# A nanobody against photosystem I subunit IV

The starting design is a nanobody that meets its target, eukaryotic photosystem I reaction center subunit IV, with CDR3 and the neighbouring framework face. All structures and binding effects here are evaluated in silico, with nothing measured. Numbering runs sequentially along each chain rather than following an antibody scheme.

Target: MSEQDNFIEKGSKVKILRSESYWYQDSGTVLKVESDSNCIYPVLVRFDKVNYAGVNTNSFSKQELSFIS

Starting design: QVQLVETGGGLVQAGGSLRLSCVASGGTSSIVTVGWFRQAPGKERDFVAGIIWSDGKAYYQDSVKGRFTISRDNAKNTVYLQMNSLKPEDTAVYYCKADVRIPGNPSGTYEVWGRGTLVTVSS

The predicted pose of the binder on its target:
Amino acid sequence: MSEQDNFIEKGSKVKILRSESYWYQDSGTVLKVESDSNCIYPVLVRFDKVNYAGVNTNSFSKQELSFIS
Amino acid sequence: QVQLVETGGGLVQAGGSLRLSCVASGGTSSIVTVGWFRQAPGKERDFVAGIIWSDGKAYYQDSVKGRFTISRDNAKNTVYLQMNSLKPEDTAVYYCKADVRIPGNPSGTYEVWGRGTLVTVSS
């Protein structure tokens, strides 16, 4: 677990590190962190840009995110 | 796990047409949206067209409106991209992407990509 994991919570600004993601290297705002330890992508992130079909959120693991603020 | 396989790519002359297919398998009831994206050499992967799985509402990048049509065949778990009036600028690897519900996470989705299919439009 990195020190960044302690700062990733609802309201955090994060950068996407999942290289295959449509959102790769974009930034977004954390909407929710699922508390269930079995959830493999617990961090729901909202982006300022809307992608296709009006979708502007996606889910990530903390390891796929870099804390900005 | 949802898996996506694209087919239908090939070489076509400018002004021609191709139809791409994206066949989904494995847990397809969890699919929320499907989209087509394309990547030309040395460029970022760009949105082309998308469809909402449940109601079939379609969305298009401005540069393809009127030329490309996305559709879904529910019985075959297949999404199509009909590409008409093709231009050399449409040359790219075309990828199908699904946004899929995460088991046990009612708010979240994750991304699944196909391997891609090459479309080459010659002048």
């Amino acid at each position: 677990m990195s020190e960044q994991d302690n700062f990733i919570e609802k309201g955090s600004k994060v950068k996407i590190l999942r290289s295959e993601s449509y959102w790769y290297q974009d930034s977004g705002t954390v909407l929710k962190v699922e508390s269930d330890s079995n959830c493999i992508y617990p961090v729901l992130v909202r982006f300022d840009k809307v992608n296709y079909a009006g979708v502007n959120t996606n889910s990530f693991s903390k390891q796929e995110l870099s804390f900005i603020s | 796990q949802v898996q996506l396989v694209e087919t239908g790519g090939g070489l076509v002359q400018a002004g021609g047409s191709l139809r791409l297919s994206c066949v989904a398998s494995g847990g397809t009831s969890s699919i929320v949206t499907v989209g087509w994206f394309r990547q030309a050499p040395g460029k970022e992967r760009d949105f082309v067209a998308g469809i909402i799985w449940s109601d079939g509402k379609a969305y298009y990048q401005d540069s393809v409106k009127g030329r490309f049509t996305i559709s879904r065949d529910n019985a075959k778990n297949t999404v199509y991209l009909q590409m008409n009036s093709l231009k050399p600028e449409d040359t790219a690897v075309y990828y199908c992407k699904a946004d899929v519900r995460i088991p046990g996470n009612p708010s979240g989705t994750y991304e699944v990509w196909g391997r891609g299919t090459l479309v080459t439009v010659s002048s």

The binder's Thr33, Phe37, Phe47 and Asp99 gather around target Tyr52. In CDR3, Asn105 rests on target Glu34, Thr109 pairs its backbone with target Ser59, and Tyr110 leans on target Tyr41. Binder Glu111 and Trp113 hold the target loop running from Arg18 to Tyr22. Each design is compared with the parent sequence, meaning the best so far, and every replacement is in the binder.

## Around target Tyr52 and the Arg18 loop

The first design has leucine in place of Thr33 and tyrosine in place of Glu111, and it is predicted to bind worse. No reliable pose emerges. In the parent, Thr33 hydrogen-bonds to target Tyr52, while Glu111 forms a salt bridge with target Arg18 and hydrogen bonds with Ser21 and the Tyr22 backbone. Losing either polar group could be costly.

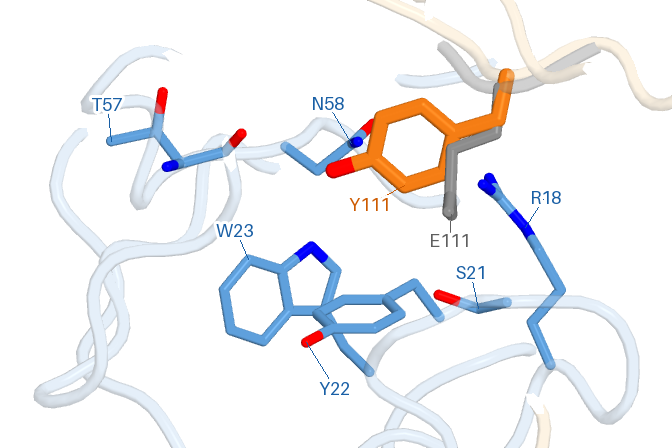
Tyrosine in place of Glu111, overlaid on the parent pose near target Arg18, Ser21 and Tyr22, with the old side chain gray, the new one orange and target residues blue. Here and below, any dashes link polar atoms that lie close in one sampled model; the text counts only contacts that most of the models share.

With serine in place of Thr33 and asparagine in place of Asp99, the modelled interface deteriorates. Both original residues hydrogen-bond to target Tyr52. Their replacements could in principle do the same, so the missing methyl group or charge may matter, but the pose is too uncertain to tell.

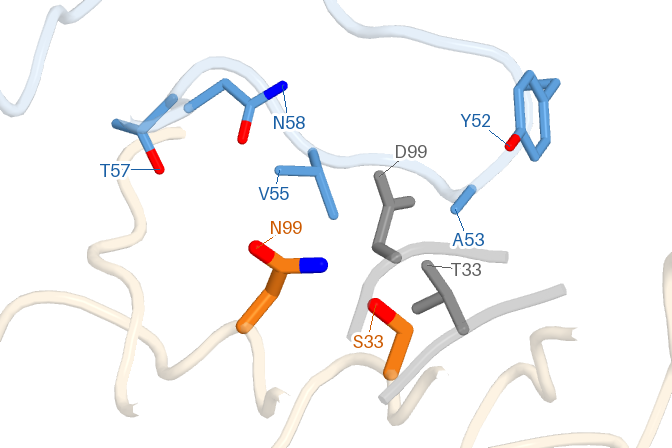
Serine at 33 and asparagine at 99, near target Tyr52 and Ala53.

Arginine in place of Lys97, together with glycine in place of Asn105, is predicted to bind worse. Lys97 only grazes target Tyr22 and Tyr52, and Asn105 lies against target Glu34. The variant has no dependable placement; a bulkier charged group or a floppier CDR3 might be responsible.

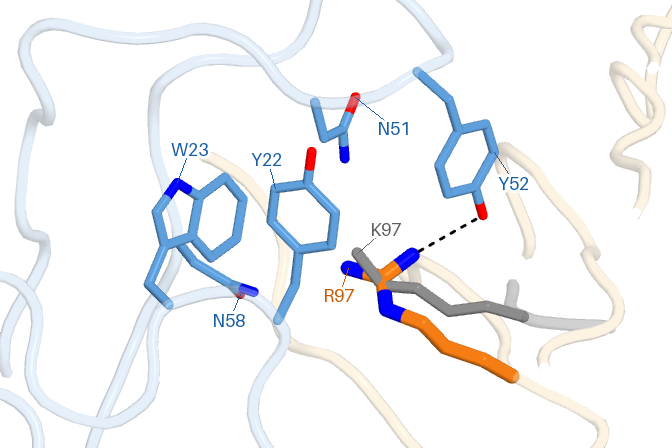
Arginine in place of Lys97, near target Tyr22 and Tyr52.

The modelled interface deteriorates with arginine in place of Thr109 and aspartate in place of Glu111, and the pose is unresolved. Position 109 bonds to target Ser59 through its backbone, which arginine could preserve. Aspartate keeps the charge at 111 but is one carbon shorter, perhaps too short to reach target Arg18 and Ser21 together.

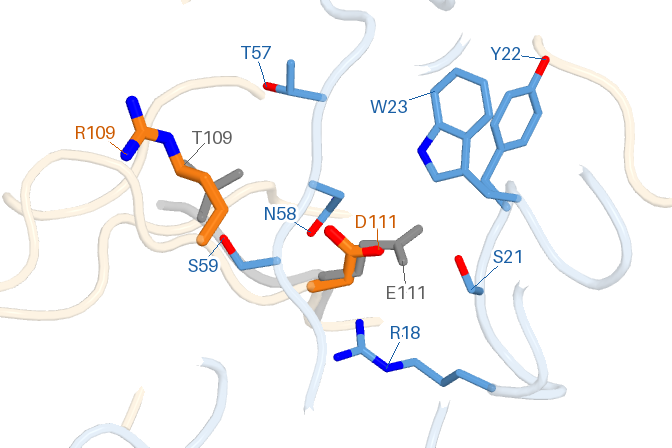
Arginine at 109 and aspartate at 111, overlaid on the parent pose near target Arg18, Ser21 and Ser59.

A design with phenylalanine in place of Tyr59 and serine in place of Asp99 is predicted to bind worse, with no convincing pose. Phenylalanine keeps the ring that meets target Ala53, so my suspicion falls on losing the carboxylate that bonds to target Tyr52, though the pair cannot be separated.

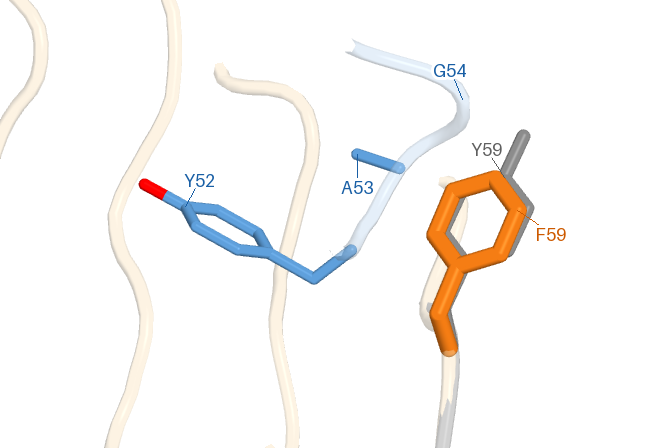
Phenylalanine in place of Tyr59, overlaid on the parent pose near target Tyr52 and Ala53.

## The CDR3 tip and the target's acidic loop

Given serine in place of Asp55 and leucine in place of Asn105, the modelled interface deteriorates. Asp55, in CDR2, has no consistent target contact. Leucine would put a purely nonpolar group beside target Glu34, plausibly a poor match, but the model offers no trustworthy pose to check.

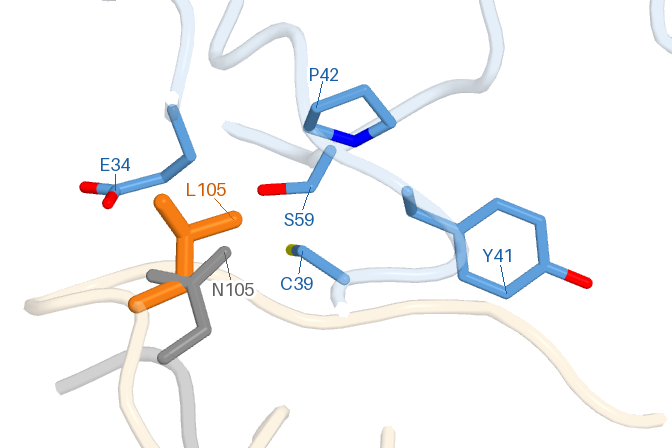
Leucine in place of Asn105, near target Glu34 and Cys39.

With tyrosine in place of Asn105 and arginine in place of Thr109, the nanobody is predicted to bind far better. Tyr105 keeps the contact with target Glu34, extends it to Cys39 and hydrogen-bonds to Asp36; a long ring tipped with a hydroxyl seems to suit this acidic loop. Arg109 retains the backbone pairing with target Ser59 and adds packing against Asn58, while binder Asp99 gains a bond to target Asn51. Both replacements enter the parent sequence, which also suggests that Asp111 was the trouble in the earlier Arg109 design.

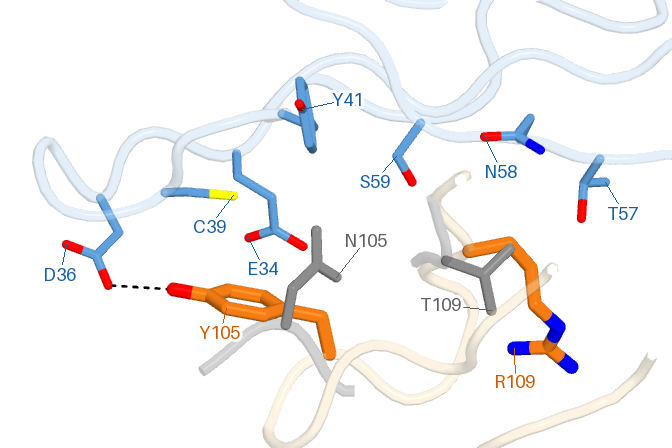
Tyrosine at 105 and arginine at 109, with target Glu34, Asp36, Cys39, Asn58 and Ser59.

Glutamate in place of Asp99 and serine in place of Tyr105 make the modelled interface deteriorate sharply, leaving no settled pose. Serine has a hydroxyl but probably cannot span target Glu34, Cys39 and Asp36 as tyrosine does. The longer acid at 99 may also disturb the bond to target Asn51.

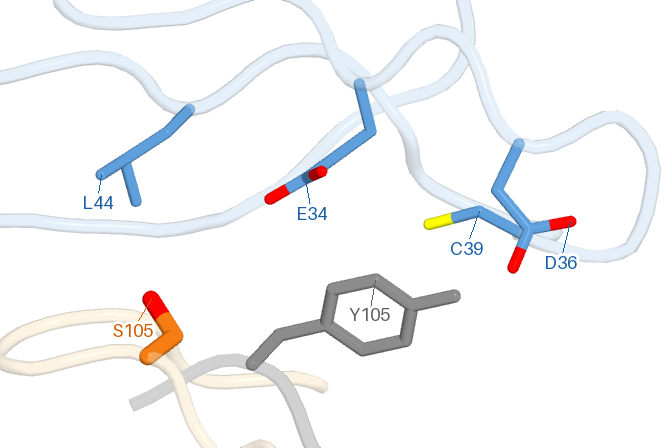
Serine in place of Tyr105, overlaid on the parent pose near target Glu34, Asp36 and Cys39.

## CDR2 and the returning strand of CDR3

Valine in place of Gly50, paired with phenylalanine in place of Lys97, is predicted to bind much worse. In the parent, Gly50 just brushes target Tyr52 and Lys97 just brushes target Tyr22, so lost contacts explain little. With no reliable pose, crowding or the loss of lysine's amine is only a guess.

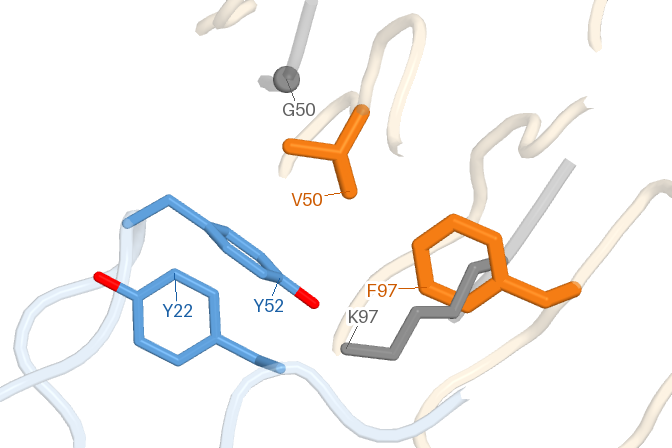
Valine at 50 and phenylalanine at 97, near target Tyr22 and Tyr52.

The modelled interface deteriorates badly with threonine in place of Ile51 and proline in place of Arg109, and the binder cannot be placed with confidence. Ile51 hardly reaches target Tyr52. Proline lacks an amide hydrogen and constrains the chain, so it probably disrupts the backbone pairing with target Ser59.

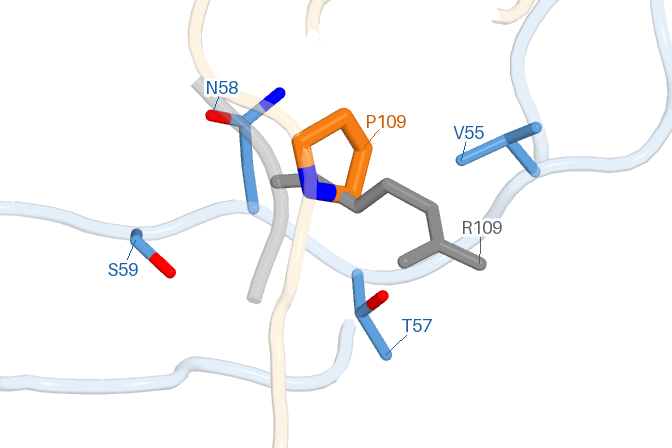
Proline in place of Arg109, near target Asn58 and Ser59.

With phenylalanine in place of Gly50 and histidine in place of Tyr110, the modelled interface improves. Phe50 lies against target Tyr52 and Ala53, where glycine offered almost nothing. His110 still packs against target Tyr41 and now hydrogen-bonds to it too. Binder Lys97 gains a bond to target Tyr52, although the Asp99 bond to target Asn51 goes, as does packing by binder Tyr59 and Arg109. This design becomes the parent sequence.

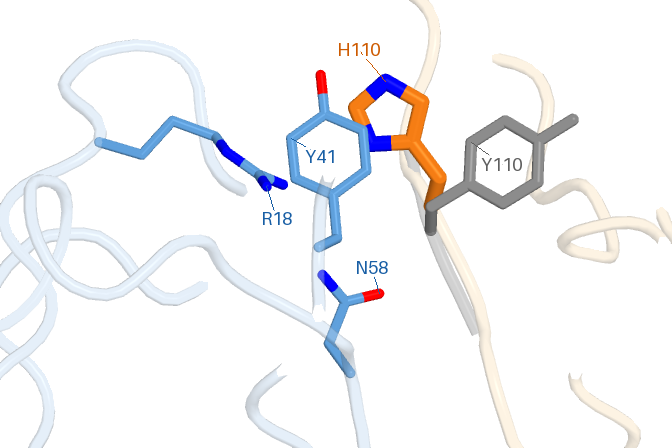
Histidine in place of Tyr110, with target Tyr41, Arg18 and Asn58.

Leucine in place of Tyr105 and tyrosine in place of His110 give a design predicted to bind far worse. Leu105 abandons target Glu34, Asp36 and Cys39 and meets Lys32 instead. Tyr110 keeps the packing on target Tyr41 without the hydrogen bond. Each replacement thus gives up a polar contact, and both may contribute.

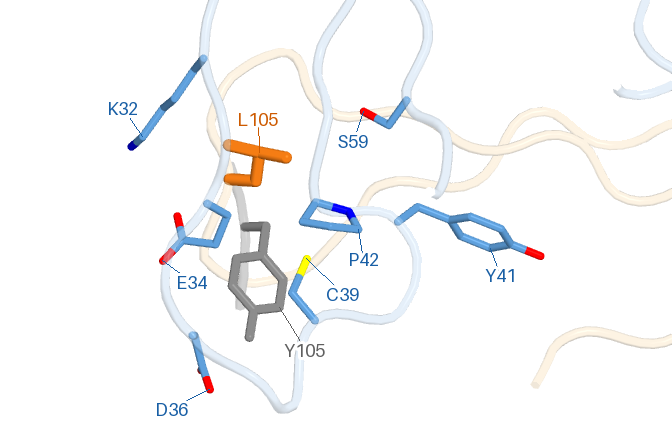
Leucine in place of Tyr105, with target Lys32, Glu34, Asp36 and Cys39.

With threonine in place of Arg109 and tyrosine in place of His110, the modelled interface deteriorates greatly. The backbone bonds to target Ser59 survive, but position 110 again loses its hydrogen bond to target Tyr41. Binder Glu111 also trades its salt bridge with target Arg18 for a backbone hydrogen bond, hinting that these neighbours help position it.

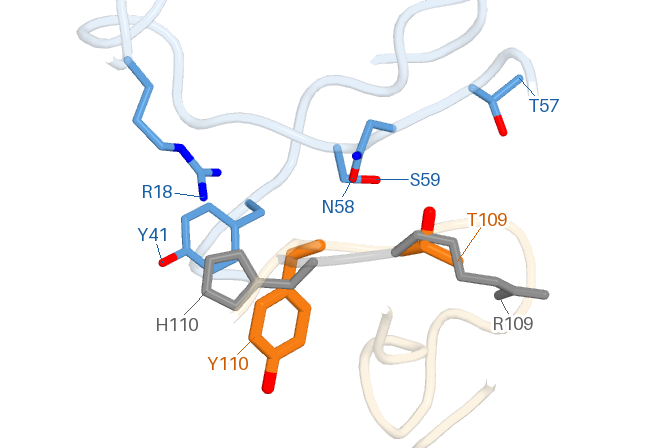
Threonine at 109 and tyrosine at 110, with target Arg18, Tyr41 and Ser59.

## Position 50 and the middle of CDR3

Tyrosine in place of Phe50 and tyrosine in place of Gly108 leave the modelled interface about level. Tyr50 touches target Tyr52 and Ala53 just as phenylalanine does. Where glycine only skims target Ser59, Tyr108 packs against Glu34, Pro42, Leu44 and Ser59 and bonds to the Pro42 backbone. The extra contacts bring no clear gain, for reasons they do not reveal, and the parent sequence stays.

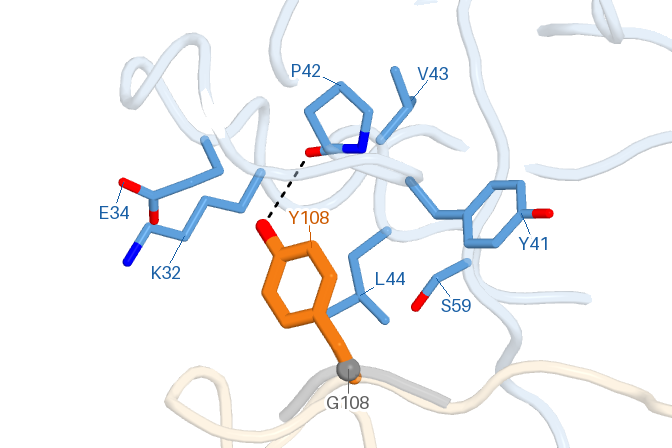
Tyrosine in place of Gly108, with target Glu34, Pro42, Leu44 and Ser59.

A design carrying leucine in place of Phe50 and valine in place of Tyr105 is predicted to bind much worse, and its pose is uncertain. Leucine might still cover target Tyr52. Valine is short and has no side-chain donor for target Asp36, making it the likelier cause.

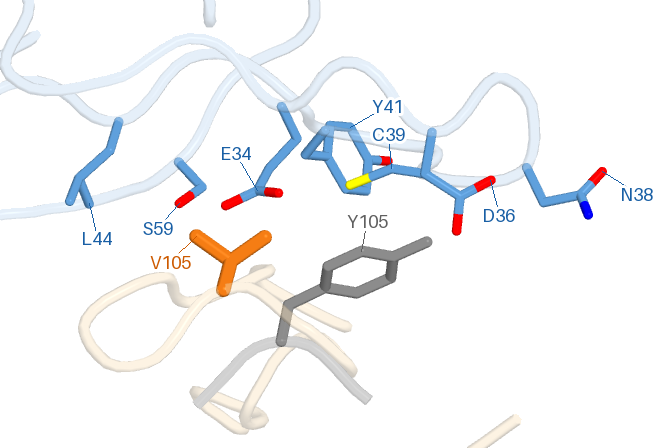
Valine in place of Tyr105, overlaid on the parent pose near target Glu34, Asp36 and Cys39.

The modelled interface improves with valine in place of Phe50 and asparagine in place of Ser107. Val50 keeps target Tyr52 but lets go of Ala53. Ser107 grazes target Leu44 and Ser59, and Asn107 only Leu44, so the contacts do not explain the gain. Both replacements join the parent sequence. Since valine is acceptable here, Phe97 looks the likelier problem in the earlier Val50 design.

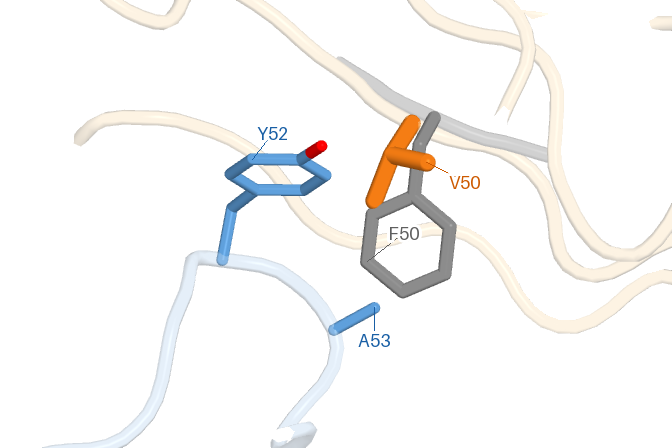
Valine in place of Phe50, with target Tyr52 and Ala53.

Methionine in place of Val50, along with serine in place of Gly108, is predicted to bind far worse. Met50 adds target Ala53 to its Tyr52 contact, binder Tyr59 also meets Ala53, and Ser108 hydrogen-bonds to target Ser59. However, binder Asp99 loses the bond it makes to target Tyr52 in this parent, which may outweigh those additions.

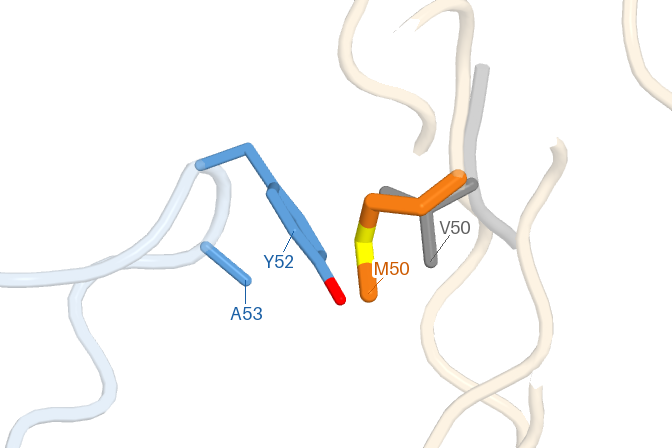
Methionine in place of Val50, with target Tyr52 and Ala53.

With leucine in place of Tyr105 and glutamate in place of Arg109, the modelled interface deteriorates steeply. Leu105 leaves the acidic loop for target Tyr41 and Ser59. Glu109 loses the Ser59 pairing and makes backbone bonds to target Arg18 and Asn58 instead. Binder Phe37, His110 and Glu111 each lose a contact, and although Lys97 and Glu111 gain some packing, CDR3 appears to have slipped out of register.

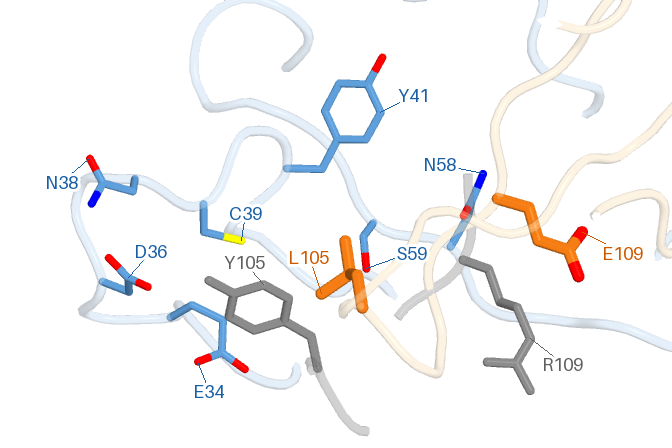
Leucine at 105 and glutamate at 109, with target Glu34, Asp36, Tyr41, Asn58 and Ser59.

## What the target wants

The best design carries Val50, Tyr105, Asn107, Arg109 and His110. It has a confidently modelled interface and is predicted to bind far better than the start.

Final design: QVQLVETGGGLVQAGGSLRLSCVASGGTSSIVTVGWFRQAPGKERDFVAVIIWSDGKAYYQDSVKGRFTISRDNAKNTVYLQMNSLKPEDTAVYYCKADVRIPGYPNGRHEVWGRGTLVTVSS

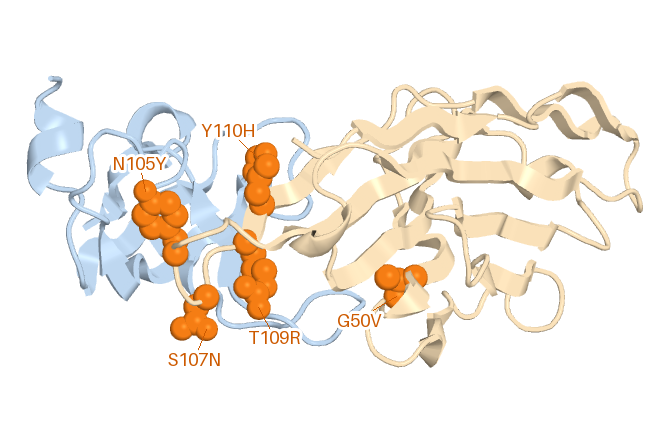
The final complex, with the target pale blue, the binder pale orange and side chains that differ from the start as orange spheres.

Because replacements come in pairs, individual roles remain inferences. Around target Tyr52, the predictions favor nonpolar packing from binder Phe37, Phe47 and position 50, where valine suffices and aromatic rings also fit, with hydrogen bonds from Lys97 and Asp99. Along CDR3 they favor tyrosine at 105 to reach target Asp36, arginine at 109 with its backbone paired to target Ser59, and histidine at 110 to bond with target Tyr41. Glutamate at 111 and Trp113 secure the target's Arg18 loop.

The predictions argue against small or aliphatic residues at 105, proline or glutamate at 109, and replacing Lys97, Asp99 or Glu111, even conservatively. Extra contacts at 50 and 108 bring no predicted benefit over their parents in the designs that alter both, so preserving the polar anchors looks more useful than simply touching more of the target.